The target is a DUF6664 domain-containing protein from Eubacteriales, possibly a single domain of it. Its site is mostly helical, with a mix of nonpolar and charged side chains.

Target sequence: MAKDLSFSTFLDEYDTDFFDYLSKTSTACHSETRYKELTEKIKTLYEQYPNVRKVLDVDRPCELSAEECTALSEVLKCKNEIANLELKEVYFKGCIDCVSYLKKLSIL

Starting binder, a nanobody: QLQLVESGGGLVQAGGSLRLSCTASGSTGDAGWFRQGPGKEREFVAYIFSEEGDTYYADSVKGRFTISRDNAKNTLYLQMNSLKSEDTAVYYCAADLAFFLQYTVWGKGTRVTVSS

Predicted structure:
Amino acid sequence: MAKDLSFSTFLDEYDTDFFDYLSKTSTACHSETRYKELTEKIKTLYEQYPNVRKVLDVDRPCELSAEECTALSEVLKCKNEIANLELKEVYFKGCIDCVSYLKKLSIL
Amino acid sequence: QLQLVESGGGLVQAGGSLRLSCTASGSTGDAGWFRQGPGKEREFVAYIFSEEGDTYYADSVKGRFTISRDNAKNTLYLQMNSLKSEDTAVYYCAADLAFFLQYTVWGKGTRVTVSS
């Protein structure tokens, strides 16, 4: 029973920016408790250490103390963990897209 | 490509208010406002971390400025109250795509001048 279903894959949305598609896909992790914990930790670190945000967001050289360097390292660890949560969503979306693509080609 | 366009800048007297808007050509992740005053480095103003709206402000604007967003319109707002002459700057909207992409999109800016 091959049904001509209207379905959305990254190929169906390719007229938009591919990075926009991936970014939308990754938002599924935003409801996770861990995501919220990590973003709150980043917020707290930026509030306590404004130069850490400055060096990351303004892209200009500045001096950091050892304590500020430690805070920078912790912010980067949080960002990397968030990225891993996001990549998990993107990976499984790719798996779903592949199944839909193979069905469209009548291989499945 | 995602594009950001700021609007709402202008001339206002000290103590006044302005609302800045930033319209995105598509959905954004985390986004915020930065500003650059005459002869100064660009500085952080306000940020919103997710669609659910945890917000963060520079100390210099806390209590006076409010960031918000309307995800249906792909629009970010900065409500600026109790404006001071030191708030005079070009205000930039910035959006971070997903964390794994490590990419920030910047607008061209809108000028705000606060006169005494």

Numbering is sequential along each chain and follows no antibody scheme. All structures are computed, and every effect on binding is an estimate that no experiment has checked. Each trial makes two replacements in the incumbent, the best design up to that point.

## Trial 1: E52T and Q102G

The E52T, Q102G variant is predicted to perform on par with the incumbent. In the binder's CDR2, E52 forms a salt bridge with target K36, and threonine trades this for packing against the same lysine. Binder position 102 holds no lasting contact as either residue. The salt bridge appears dispensable, but the starting design stays.

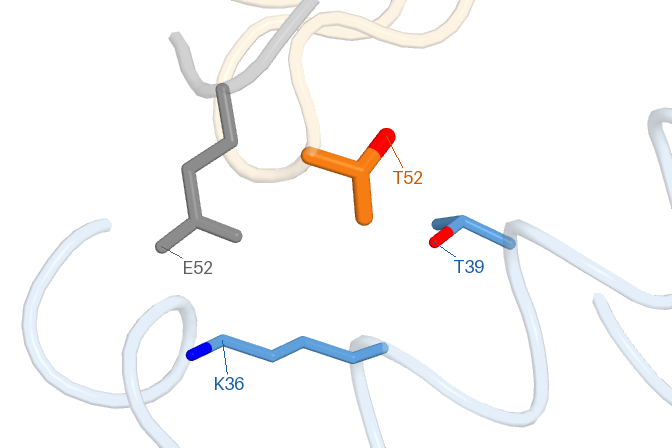
E52T with the old binder laid onto the new pose, showing the old side chain in gray, the new in orange, and target K36 and T39 in blue. Throughout, dashed lines are the polar contacts of just the one model drawn; only those that persist from model to model count as bonds in the text.

## Trial 2: Y56E and A98G

Predicted affinity with Y56E and A98G is severely compromised. Binder Y56, just past CDR2, lies against target K43, Y46, E47 and R53, while A98 in CDR3 meets target S23 through packing and a backbone hydrogen bond. The variant cannot be placed reliably. Losing the aromatic ring, the methyl group or both may be responsible.

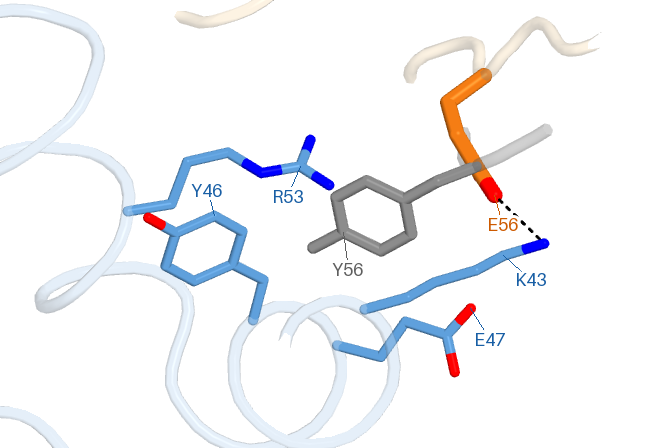
Y56E beside target K43, Y46, E47 and R53.

## Trial 3: F99V and F100I

F99V with F100I is a modeled regression from the incumbent. In CDR3, F99 covers target K79, I82, A83 and E86, and F100 sits among target L22, A83, E86, L87 and V90. The variant has no dependable bound structure. Two smaller, branched side chains may fill this largely nonpolar surface poorly, though the trial cannot say which matters.

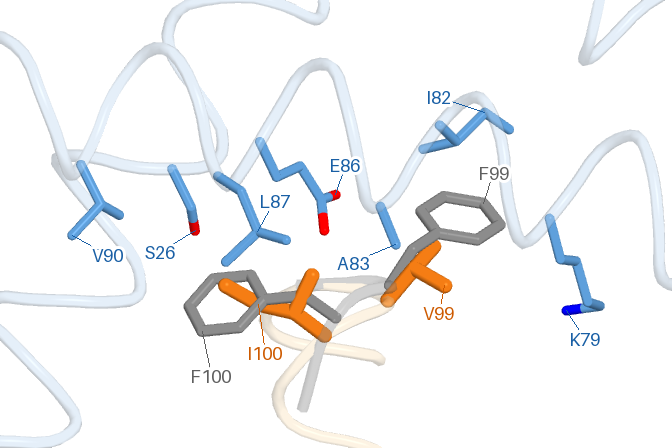
F100I and F99V with target S26, K79, I82, A83, E86, L87 and V90.

## Trial 4: E52N and Y56D

Compared with the incumbent, E52N and Y56D produce looser predicted binding. Asparagine removes the charge that pairs with target K36, and aspartate removes the ring lying on target K43, Y46, E47 and R53. The new contacts are uncertain. A second setback with an acid at binder position 56 suggests that nearby positive charges do not compensate for lost packing.

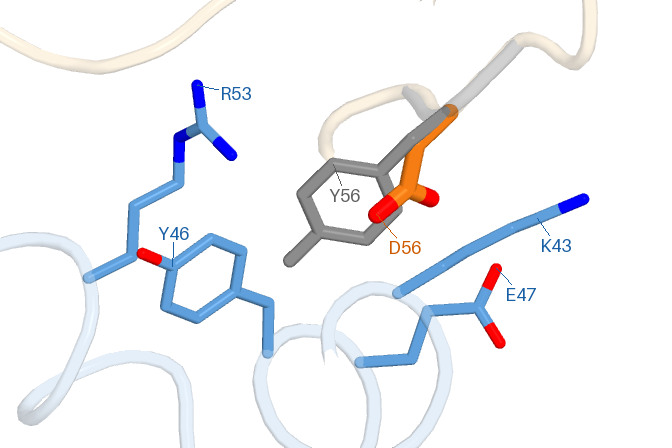
Y56D, with the variant laid onto the earlier design's pose, near target K43, Y46, E47 and R53.

## Trial 5: D54S and A98S

According to the model, D54S with A98S likely diminishes binding. The first replacement removes a CDR2 negative charge close to target E40, which should ease repulsion. The second adds a hydroxyl where the binder's alanine rests on target S23. Burying that polar group could be costly, but there is no trustworthy pose to confirm it.

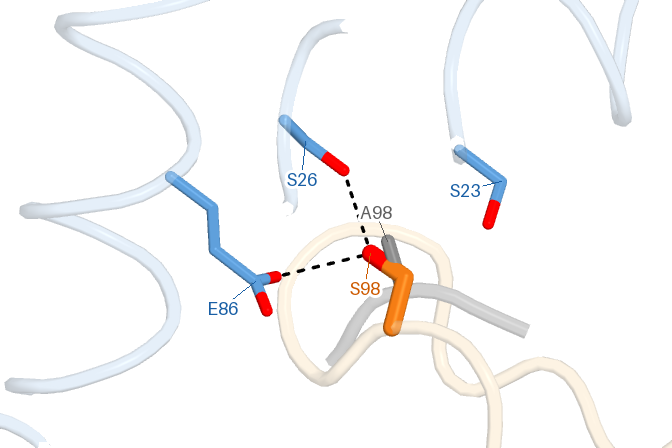
A98S near target S23, S26 and E86.

## Trial 6: E52N and A98S

The E52N, A98S variant is predicted to perform far worse than the incumbent. It gives up the charge facing target K36, again puts a polar group by target S23, and finds no convincing placement. Both replacements have already appeared in unfavorable pairs, so either could contribute.

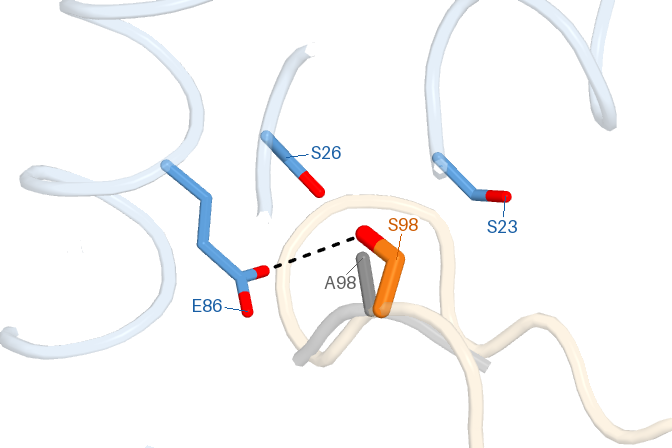
A98S alongside target S23, S26 and E86.

## Trial 7: L97F and F100Y

Computed affinity with L97F and F100Y falls sharply. Binder L97 only grazes target F19, D20 and S23, whereas F100 is surrounded by mostly nonpolar target residues, including L22, L87 and V90. How the variant sits is unresolved. Tyrosine's hydroxyl may suit that patch poorly, or a ring at binder position 97 may crowd the helix opposite.

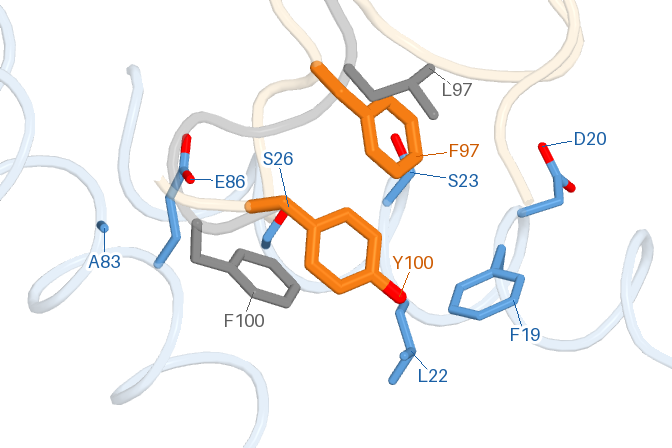
F100Y and L97F with target F19, D20, L22, S23, S26, A83 and E86.

## Trial 8: D54S and F99V

D54S with F99V is a predicted improvement on the incumbent. Serine removes the like charge near target E40 and only brushes E40 and K43. Valine loses target A83 but keeps the packing on K79, I82 and E86 and the backbone hydrogen bond to E86.

Elsewhere, binder Q1 and D30 gain hydrogen bonds to target D17 and Y35 respectively, while binder E41 loses its salt bridge to target K54. Relief of repulsion may contribute, but neither replacement is isolated. Both carry forward, and their success here points toward F100I and A98S as the liabilities in trials 3 and 5.

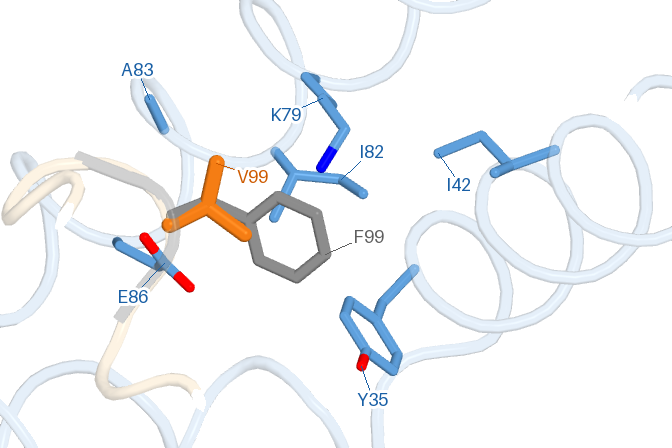
F99V among target Y35, I42, K79, I82, A83 and E86.

## Trial 9: S54D and T55I

S54D and T55I produce modeled binding equivalent to the incumbent's. The restored aspartate again lies near target E40, but also packs against target K43. Isoleucine keeps the hydrogen bond from binder position 55 to K43, which runs through the backbone. Any charge penalty therefore seems small or offset, perhaps by the returning salt bridge between binder E41 and target K54. Neither replacement is kept.

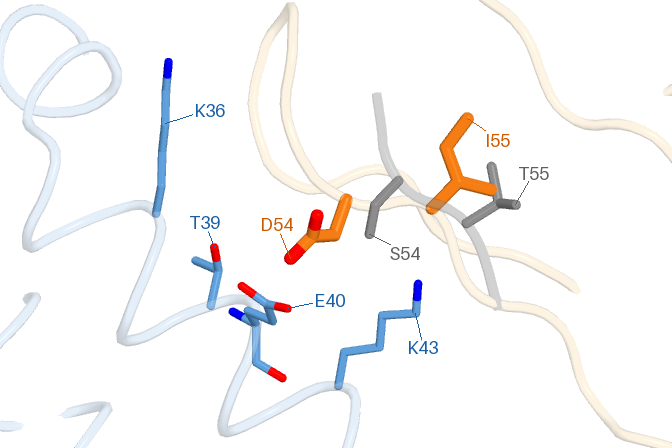
S54D and T55I near target K36, T39, E40 and K43.

## Trial 10: Y47E and F49N

The model indicates that Y47E with F49N likely weakens binding greatly. At the approach to CDR2, binder Y47 lightly contacts target R53, and F49 rests on target T39. With both rings exchanged for smaller polar groups, no reliable complex emerges. Lost packing is a plausible cause, and an acid near R53 does not appear to make up for it.

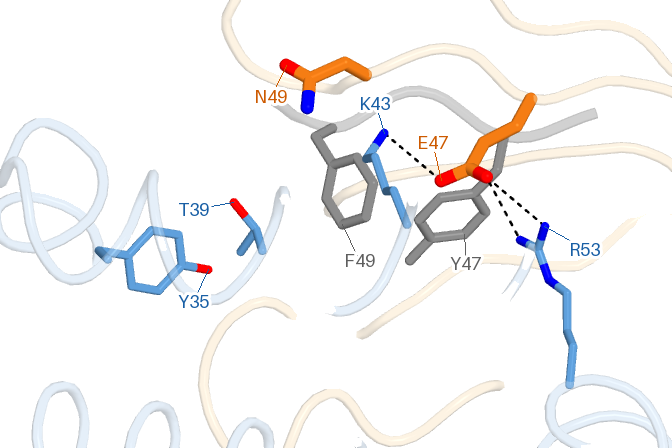
F49N and Y47E with target Y35, T39, K43 and R53.

## Trial 11: F49Y and A98S

The F49Y, A98S variant performs far worse than the incumbent in the model. Binder Y49 leaves target T39 to lie against K43 and hydrogen bond with R53. Binder S98 abandons target S23 for a hydrogen bond with E86, and neighboring V99 stops packing on E86. The added hydroxyls seem to find partners at the expense of the existing fit, so new hydrogen bonds need not signal a gain.

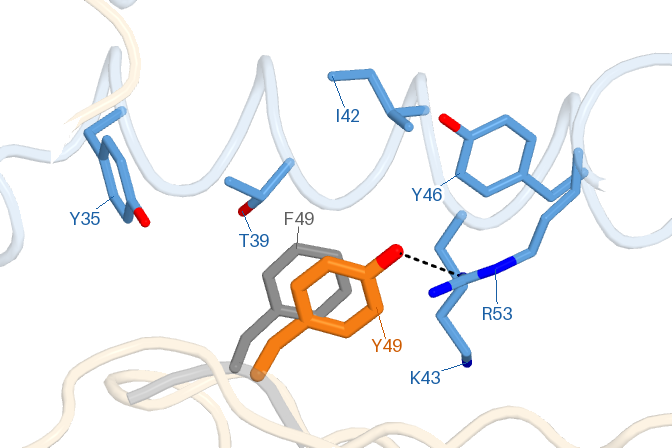
F49Y among target Y35, T39, I42, K43, Y46 and R53.

## Trial 12: F49L and Y103H

Expected affinity with F49L and Y103H is compromised. Leucine fails to hold the contact with target T39, and histidine, in CDR3, loses a marginal one with target F19. Binder T55 also loses its backbone hydrogen bond to target K43, and binder Y56 slips off target Y46. This suggests that nonpolar character alone is insufficient at binder position 49, where a ring's reach may matter.

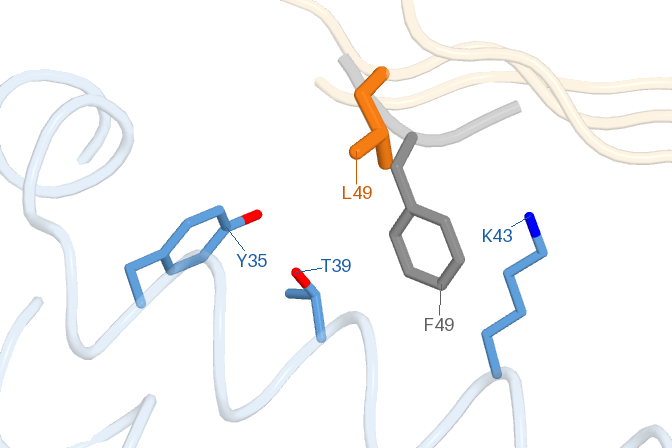
F49L beside target Y35, T39 and K43.

## Trial 13: E51A and Y103K

E51A with Y103K is a computed improvement on the incumbent. In CDR2, alanine contacts target H30 as glutamate does, without bringing a charge to the interface. Binder K103 makes no persistent contact here, where tyrosine skims target F19. Binder F49 regains target K43, although binder D30 loses its hydrogen bond to target Y35. These contacts do not clearly explain the gain. Both replacements carry forward.

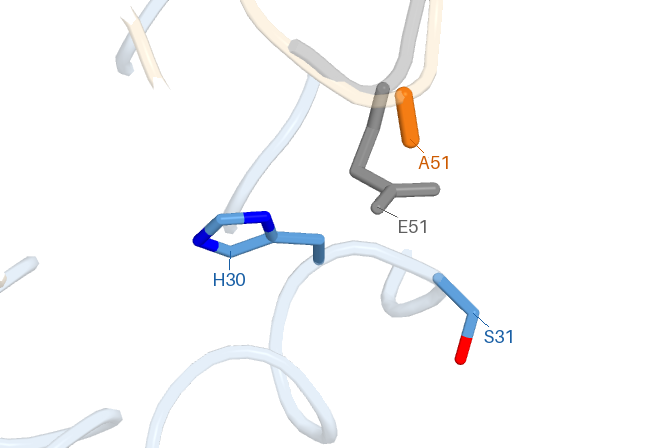
E51A next to target H30 and S31.

## Trial 14: E52T and T55Q

Relative to the incumbent, E52T and T55Q produce tighter predicted binding. Threonine gives up the salt bridge to target K36 but nestles against K36, T39 and E40 and hydrogen bonds with E40. Binder S54 now also bonds to target E40 and packs against K43. Binder Q55 makes only glancing contact with target K43 and E47.

Both replacements carry forward. E52T brings no gain in trial 1, where its partner differs and binder positions 51 and 54 are still acidic. A less negative CDR2 may settle more closely against target E40, though a contribution from T55Q cannot be excluded.

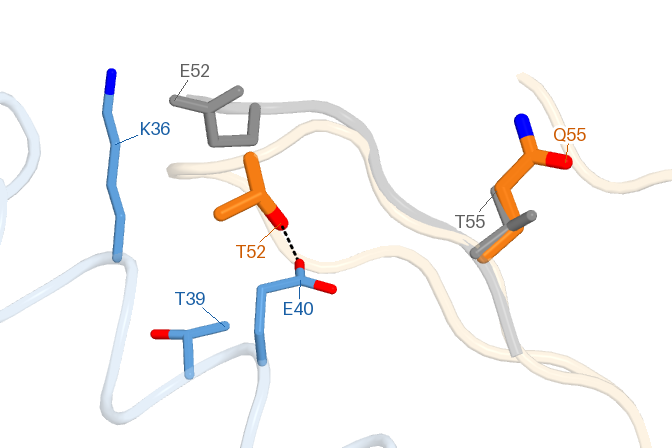
E52T and T55Q with target K36, T39 and E40.

## Trial 15: S27N and L101I

By the model's estimate, S27N with L101I likely has no effect on binding. Binder position 27, in CDR1, has no stable contact before or after. Isoleucine covers target F19, L22 and S23 just as leucine does, consistent with their similar size and nonpolar character. Binder R42 gains a hydrogen bond to the backbone of target D57 without evident benefit, and the incumbent stays.

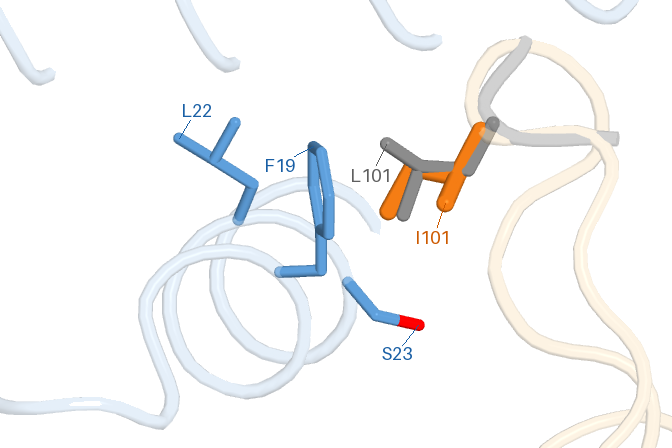
L101I against target F19, L22 and S23.

## Trial 16: S27G and F49S

The S27G, F49S variant is predicted to perform far worse than the incumbent. Binder position 27 still does not engage the target. Serine at 49 loses the ring's packing on target T39 and K43 and scarcely reaches E40. Binder A51 and S54 also come away from target H30 and K43 respectively. F49S is the likelier cause, and the ring may help seat the surrounding loop.

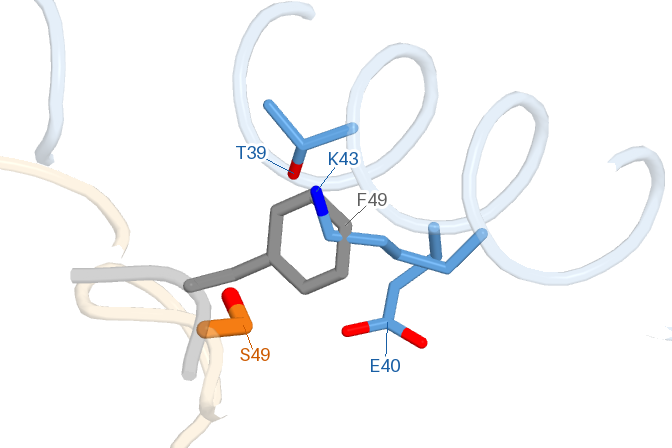
F49S near target T39, E40 and K43.

## Trial 17: A98L and L101I

Predicted affinity with A98L and L101I is essentially unaltered. Binder L98 keeps the backbone hydrogen bond to target S23 and extends its packing to L22 and E86. Meanwhile, binder I101 retains only target F19, and binder F100 stops packing on target L22 and E86. The larger residue seems to take over its neighbors' contacts with no net benefit. Neither replacement is kept.

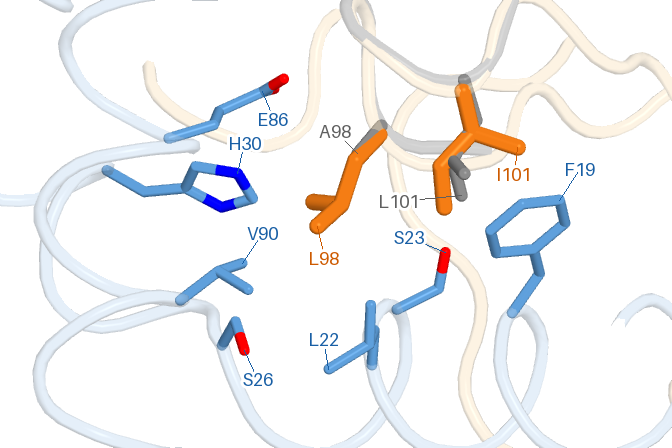
A98L and L101I with target F19, L22, S23, S26, H30, E86 and V90.

## The overall best design

The best design is the incumbent from trial 14, which carries E51A, E52T, D54S, T55Q, F99V and Y103K. It is predicted to bind far better than the start, and its interface is modeled with confidence.

Final sequence: QLQLVESGGGLVQAGGSLRLSCTASGSTGDAGWFRQGPGKEREFVAYIFSATGSQYYADSVKGRFTISRDNAKNTLYLQMNSLKSEDTAVYYCAADLAVFLQKTVWGKGTRVTVSS

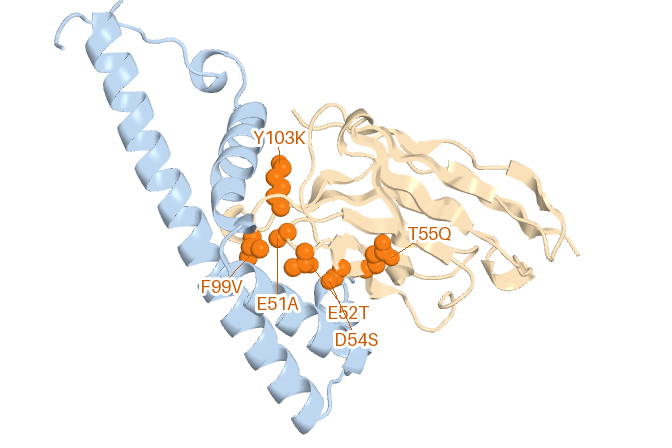
The whole final complex, with the target in pale blue, the binder in pale orange, and side chains that differ from the start as orange spheres.

## What the target wants from a binder

The predictions favor a nonpolar CDR3 stretch at binder positions 97 to 101. Phenylalanine suits position 100, against target L22, A83, L87 and V90, while backbone hydrogen bonds tie the loop to target S23 and E86. Within the binder, valine suffices at 99, alanine or leucine fits at 98, and leucine or isoleucine at 101.

Around CDR2, they favor two aromatic anchors: binder F49 on target T39 and K43, and binder Y56 on target Y46, E47 and R53. Between these, small neutral residues do well, with binder A51 against target H30 and Y35, and binder T52 and S54 hydrogen bonding to target E40. Binder position 55 appears tolerant. Framework F34, E41, F44 and Y47 add packing around target R53, D57 and R60.

The disfavored binders have an acid at 56, glycine or serine at 98, isoleucine or tyrosine at 100, or asparagine, tyrosine, leucine or serine at 49. Because every trial pairs two replacements, these preferences are inferences. Overall, the predictions favor keeping the rings at binder positions 49, 56 and 100, reducing negative charge in CDR2, and avoiding new hydroxyls where nonpolar side chains already fit.